# Exploring a nanobody's interface with a HicB-like antitoxin

The starting design is a 120-residue nanobody (VHH) that lays its binding loops and part of its framework across the strands and a helix of its target, a bacterial HicB-like antitoxin domain-containing protein. All structures and changes in binding described here come from computation, not measurement.

Target sequence: MKFSMGQRQETIYSYTVLFEPAEEGGYVVHVPSLPGCVTQGETFEEARAMAEDVIQLYIETLKDSGDDVPVERENIIVSRVATKIFA

Starting design: QVQLQESGGGLVQPGGSLRLSCAASGSTIEDYAVGWYRQDPGKGRELVALIAYFGYIEYAGSVKGRFTISRDNAKNTVYLEMSSLKPEDTAVYYCNAFPARRDSSAGLFWGQGTQVTVSS

The two are predicted to dock like this:
Amino acid sequence: MKFSMGQRQETIYSYTVLFEPAEEGGYVVHVPSLPGCVTQGETFEEARAMAEDVIQLYIETLKDSGDDVPVERENIIVSRVATKIFA
Amino acid sequence: QVQLQESGGGLVQPGGSLRLSCAASGSTIEDYAVGWYRQDPGKGRELVALIAYFGYIEYAGSVKGRFTISRDNAKNTVYLEMSSLKPEDTAVYYCNAFPARRDSSAGLFWGQGTQVTVSS
Repeated sequence: MKFSMGQRQETIYSYTVLFEPAEEGGYVVHVPSLPGCVTQGETFEEARAMAEDVIQLYIETLKDSGDDVPVERENIIVSRVATKIFA
Repeated sequence: QVQLQESGGGLVQPGGSLRLSCAASGSTIEDYAVGWYRQDPGKGRELVALIAYFGYIEYAGSVKGRFTISRDNAKNTVYLEMSSLKPEDTAVYYCNAFPARRDSSAGLFWGQGTQVTVSS
């Protein structure tokens, strides 16, 4: 049986994050399982840190509103698909 | 701290138009990613449109071509211009802003929303 110690309870949320390079430099960050959860960073390291912060904020906002927190579907596959177009 | 105020909702006929406003205070809206969301009773919130840093814009497939999101930095406001409205667009619309910088304060939260009703 698992017990909470009563001081602080932590739940680990894990989401796939996409980093899209911006023309101005840096990255736009997308979180596919959290609609509208978007941020940015001037470097990859900053963008990754911002992703963590914004995901936390997104989840906290949903909980404060009493909304369900989206769970990332298992077995997400990220892939590239090529297609041929008439020339 | 950034605070958001939604406005502009109302009752409109199918095919009509509305302009929603998300006015920000307490900080510069340009430093945030701002999204419009809508919610039917008993369902989760659906992203409708997003405008982010670098001018990145994204629309839900169901509204692309009909809705336009924009940002007026001088008025510190994000707009959602809705046209060709359909009964399916009936919902409470919320704006939300996510910080683009690490040291931004705790977030903006879902406000009261503004009701959009499209009815014949």

Numbering runs sequentially along each chain rather than following an antibody scheme. The binder's framework residue Y37 hydrogen-bonds to the backbone of the target loop at P35 and G36. In CDR2, binder L50, Y53, F54 and Y56 cover a strand surface that includes target V28, H30, V38 and Q40. CDR3 reaches the helix, where binder F98 rests against target V54 and Y58, and binder R102 forms a salt bridge with target D53. Each candidate mutates the binder and is compared with the baseline, the best design so far.

1. True or false: Y56L would boost the binder's affinity for the target. False; predicted affinity stays about level, and the baseline stands. The CDR2 tyrosine lies against target H30, whereas leucine leans on target V28, and binder E58 picks up a hydrogen bond to H30. The new contacts may offset the lost one.

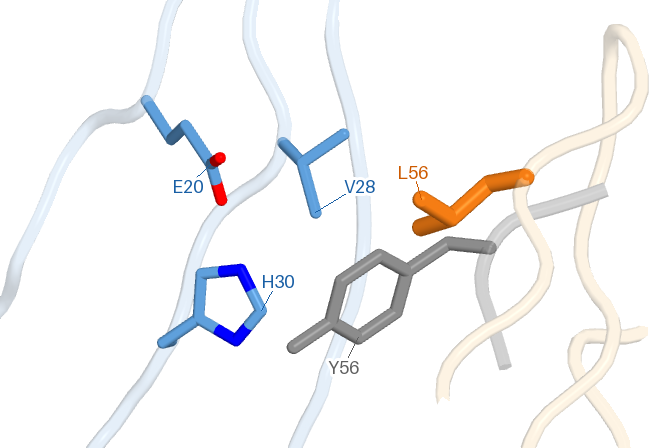
Y56L near target E20, V28 and H30, with the old side chain in gray, the new one in orange and target residues in blue. Each close-up shows one of several predicted models, with close polar atoms joined by dashes; the description keeps to bonds found in a majority of the models.

2. How does P99R alter the way the binder recognises the target? Predicted recognition improves, and the mutation joins the baseline. The CDR3 proline makes a backbone hydrogen bond to target T39, while arginine only grazes target L57. Elsewhere, binder L50, A52 and F98 gain contacts with target G36, V38 and L57, respectively. Removing proline's rigid ring may let the binder settle differently, which could matter more than the added charge.

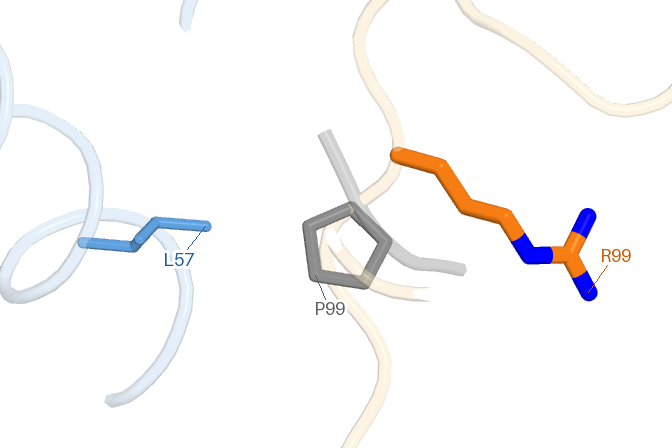
P99R beside target L57.

3. Is Y53F likely to strengthen binding? No, it is predicted to weaken it, so the tyrosine stays. In the baseline, this CDR2 ring lies across target V38, T39 and Q40; with phenylalanine, the binder cannot be placed reliably. Only a hydroxyl group is removed, which suggests that a polar tip suits this partly polar strand.

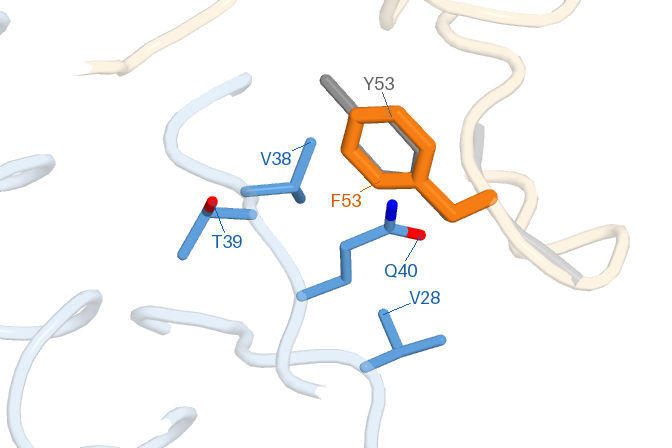
Y53F among target V28, V38, T39 and Q40.

4. True or false: F54M/Y56F would raise affinity. False; computed affinity goes down, and the pair is dropped. Binder F54 touches target A22, Y27 and V28, while binder Y56 now covers target V28, H30 and V38 and hydrogen-bonds to H30. The candidate's own contacts are uncertain. Losing either the ring at 54 or the hydroxyl at 56 could be responsible.

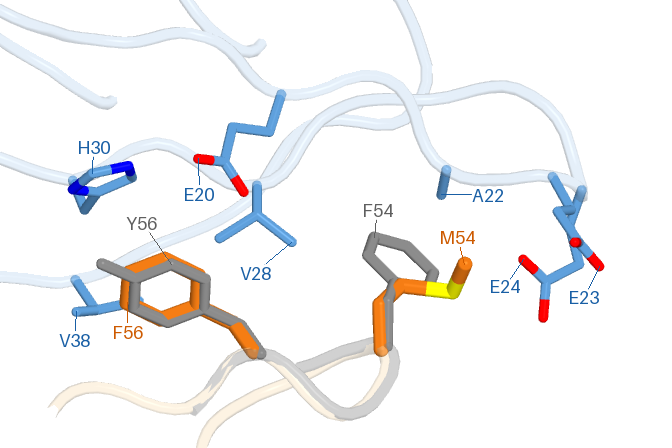
F54M/Y56F laid onto the earlier design's pose, with target E20, A22, E23, E24, V28, H30 and V38.

5. What does R102F do to recognition of the target? Modelled recognition worsens, so arginine remains. Phenylalanine still touches target D53 on the helix but cannot form arginine's salt bridge, and binder L50 loses contact with target V38. An acidic side chain appears to gain more from an opposite charge than from a nonpolar neighbour.

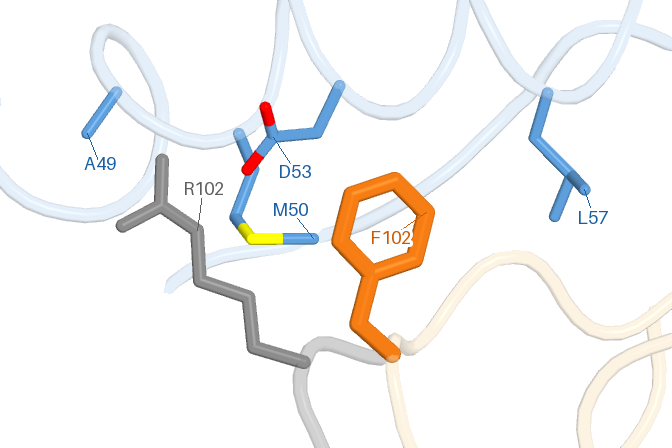
R102F with target A49, M50, D53 and L57.

6. Is L50K likely to tighten binding? No, predicted binding is far weaker, and leucine is kept. This CDR2 residue sits against target G36 and V38, and the lysine version has no dependable placement. Burying a charge is costly without a partner for it, and this nonpolar patch probably offers none.

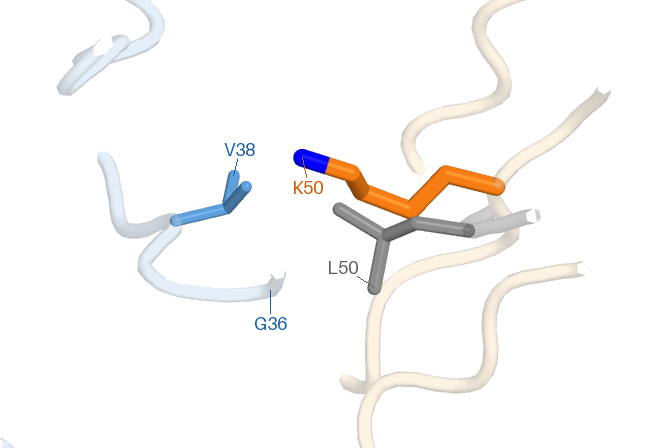
L50K next to target G36 and V38.

7. True or false: R102Y would increase affinity. False; affinity is expected to fall, and the baseline holds. Arginine pairs with target D53, while the tyrosine candidate yields no trustworthy arrangement. Tyrosine can donate a hydrogen bond but is neutral like phenylalanine, so both results point to the value of the positive charge.

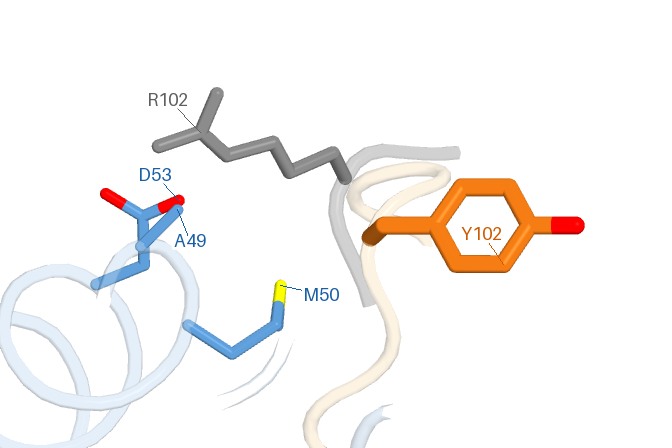
R102Y with target A49, M50 and D53.

8. How does Y56R/S105P change recognition? It worsens in the prediction, and neither mutation is retained. Binder Y56 spans target V28, H30 and V38, whereas S105 in CDR3 has no lasting target contact. Where the replacements sit is unclear. Arginine may match the valines poorly, but proline could also distort CDR3 without touching the target.

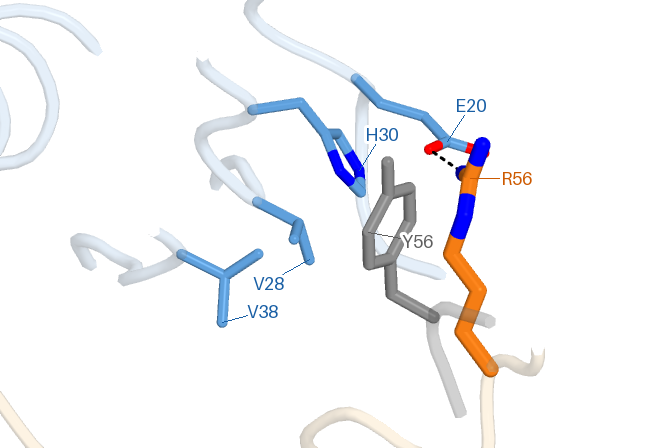
Y56R near target E20, V28, H30 and V38.

9. Is A100Q/L108M likely to strengthen binding? Yes, stronger binding is predicted, and both CDR3 mutations enter the baseline. Glutamine keeps alanine's contact with target V54 and adds a hydrogen bond to the backbone of target V38. Methionine lies against target Y58, where leucine met target T61, and binder A52 loses its contact with target V38. An amide linking strand and helix is a plausible benefit, although the two mutations cannot be separated here.

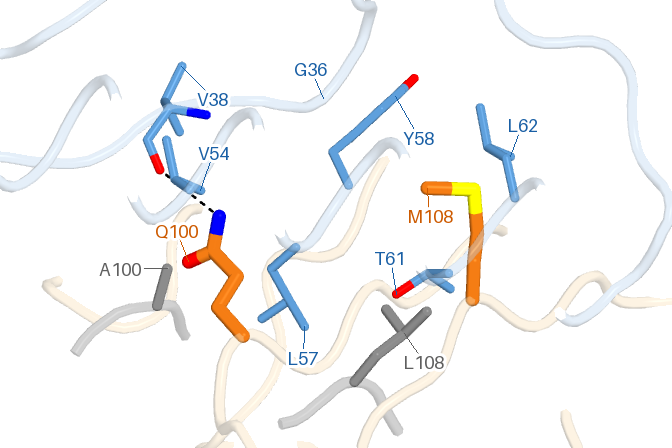
A100Q/L108M with target G36, V38, V54, L57, Y58, T61 and L62.

10. True or false: F54W/M108I would boost affinity. False; modelled affinity drops, and the candidate is set aside. Binder F54 now lies along target V38, T39 and Q40, and tryptophan meets the same residues. Isoleucine keeps methionine's contact with target Y58 and adds target T61 and L62. The binder also gains contacts around target P35, G36 and C37, though its F98 loses target L57. These contacts do not readily explain the decline, a reminder that touching more need not mean fitting better.

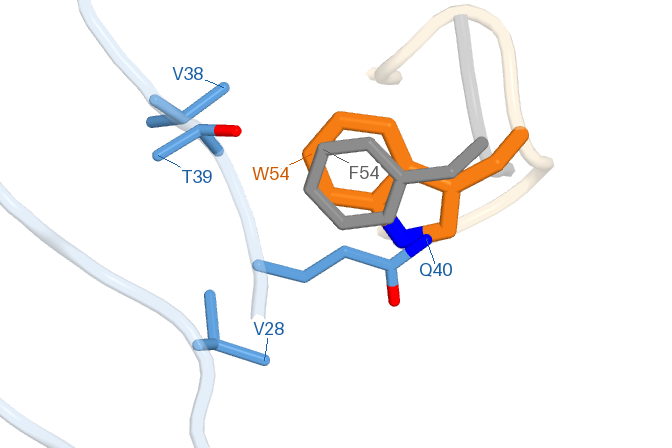
F54W against target V28, V38, T39 and Q40.

11. How does F54I/R102E affect the way the binder recognises the target? Predicted recognition worsens sharply, leaving the baseline as it is. By now binder R102 forms salt bridges with target D53 and E60, hydrogen-bonds to target Q56 and the D53 backbone, and touches target L57. The candidate cannot be positioned with confidence, but glutamate would probably be repelled by that acidic face. Isoleucine also removes the ring covering target V38 to Q40, so both mutations may contribute.

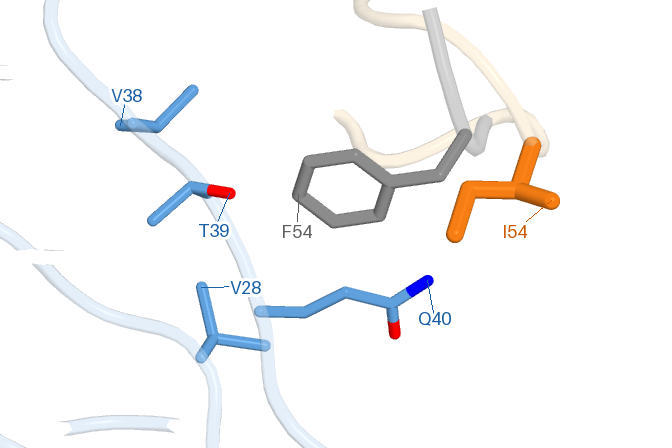
F54I laid onto the earlier design's pose, with target V28, V38, T39 and Q40.

12. Is F54S/R102H likely to improve binding? No, computed binding is much weaker, and the pair is discarded. No reliable structure emerges to show new contacts. Serine is probably too small to replace phenylalanine over target V38 to Q40. Histidine, shorter than arginine and mostly neutral, seems ill suited to bridging target D53 and E60.

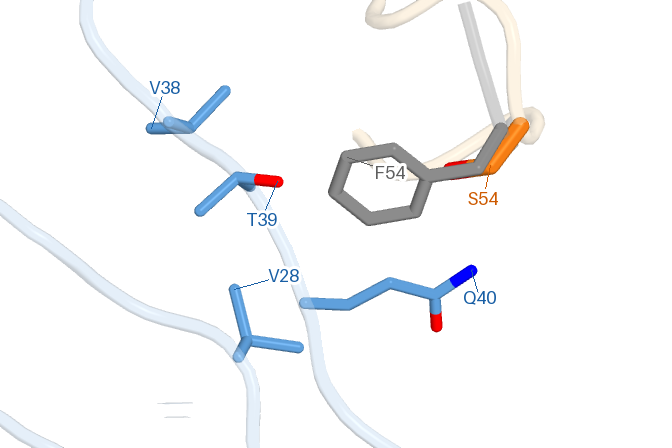
F54S laid onto the earlier design's pose, with target V28, V38, T39 and Q40.

13. True or false: A33T/R101V would lift affinity. True; predicted affinity goes up, and this becomes the baseline. In CDR1, alanine brushes target G36, and threonine brushes target V38 as well. In CDR3, arginine skims target L57, while valine makes no persistent contact. The clearer change is at binder Q100, which gains hydrogen bonds to target T39, D53 and the backbone of M50. One or both mutations may act indirectly by positioning that glutamine.

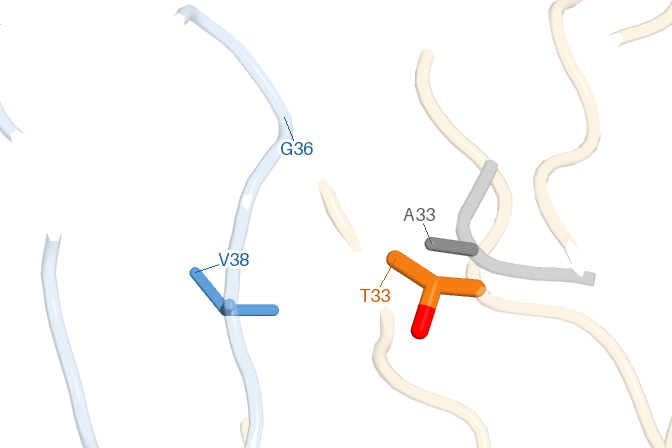
A33T beside target G36 and V38.

14. How does F54M/F98L alter recognition? It becomes far worse in the model, so both phenylalanines stay. At binder position 54, methionine gives up target V28, V38 and T39, lying instead by target Q40 and E42 with a backbone hydrogen bond to Q40. Leucine at 98 keeps target V54 and L57 but loses Y58. Binder Y53 and Y56 gain hydrogen bonds to target Q40, while binder Y37, L50 and Q100 each lose an interaction. The new bonds apparently cannot make up for the lost aromatic packing and the shifted interface.

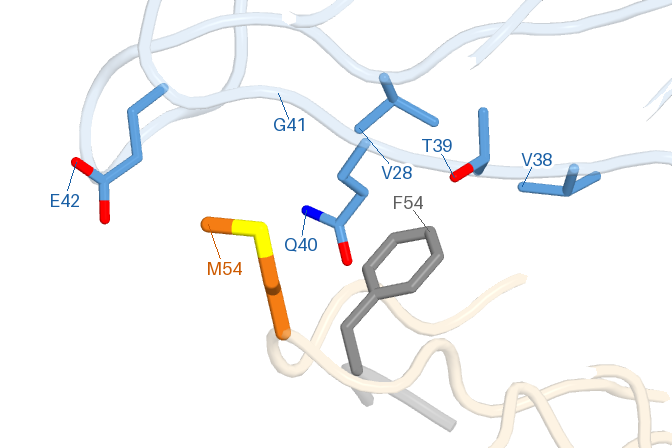
F54M with target V28, V38, T39, Q40, G41 and E42.

15. Is F98L/Q100V likely to strengthen binding? No, it is expected to weaken it, and the baseline is unchanged. Leucine retains only target L57 from phenylalanine's patch on the helix. Valine touches target V54 and L57 but cannot supply glutamine's hydrogen bonds to target T39, M50 and D53. Binder Y53 and R102 lose hydrogen bonds too. Reduced packing and a thinner polar network are both plausible causes.

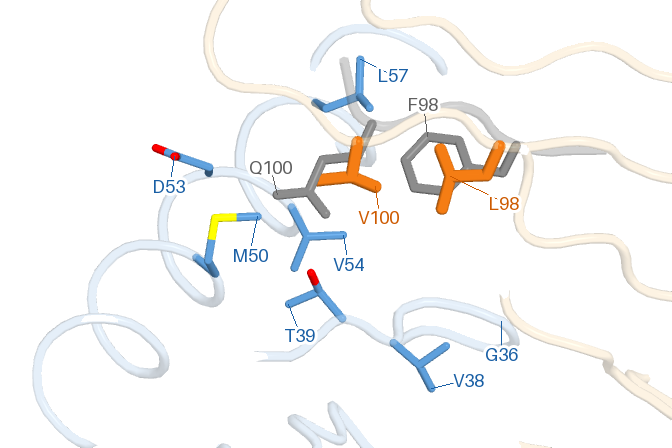
F98L/Q100V with target G36, V38, T39, M50, D53, V54 and L57.

16. True or false: E30S/M108L would boost affinity. False; computed affinity declines, and neither mutation is adopted. Binder position 30 in CDR1 makes no sustained contact as either residue. Methionine at 108 reaches target Y58 and T61, but leucine meets only Y58. Binder R102 loses its hydrogen bond to target Q56, and binder Y37 switches its bond from target P35 to G36. Methionine's flexible chain may fit the helix better, though an effect of E30S cannot be excluded.

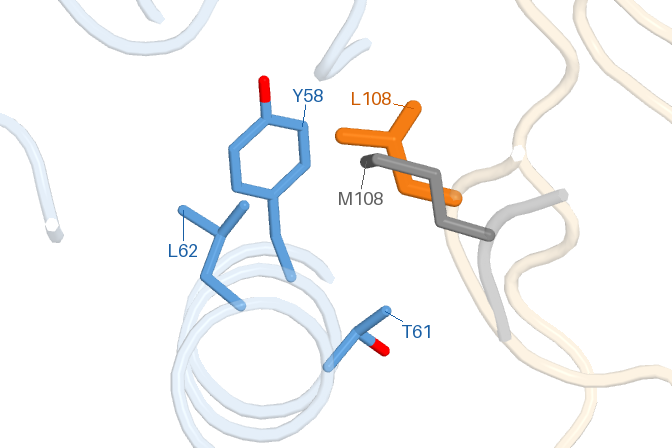
M108L beside target Y58, T61 and L62.

The best design is candidate 13, which carries A33T/P99R/A100Q/R101V/L108M relative to the start. It is predicted to bind far better than the starting design, and its interface is modelled with confidence.

Final design: QVQLQESGGGLVQPGGSLRLSCAASGSTIEDYTVGWYRQDPGKGRELVALIAYFGYIEYAGSVKGRFTISRDNAKNTVYLEMSSLKPEDTAVYYCNAFRQVRDSSAGMFWGQGTQVTVSS

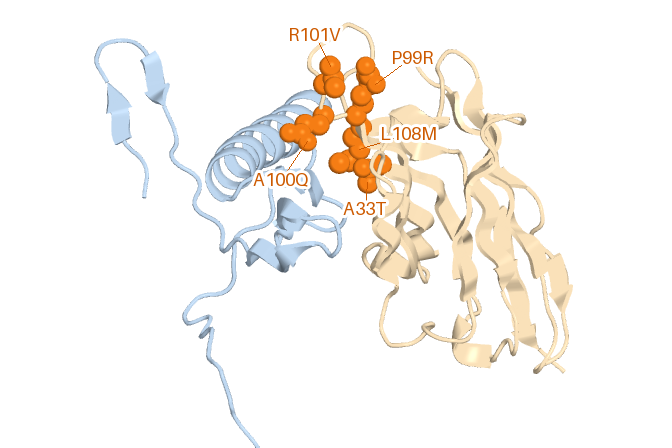
The whole final complex, with the target in pale blue, the binder in pale orange and side chains that differ from the start as orange spheres.

On the target's strands and adjoining loop, the predictions favor nonpolar and aromatic side chains: binder L50 over target G36 and V38, F54 over target V28 and V38 to Q40, and Y53 with a hydrogen bond to target T39. Binder position 56 accepts tyrosine or, at least in the starting design, leucine. Framework Y37 holds the backbone of target P35.

Along the helix, they favor a positive binder R102 facing target D53 and E60. Paired mutations also support an aromatic F98 against target V54, L57 and Y58, a hydrogen-bonding Q100 between strand and helix, and a flexible M108 by target Y58 and T61. Binder R99 and the T33/V101 pair seem to help by arranging other residues. The predictions argue against a charge at binder position 50, loss of the hydroxyl at 53, neutral or acidic residues at 102 and, less certainly, replacement of either F54 or F98.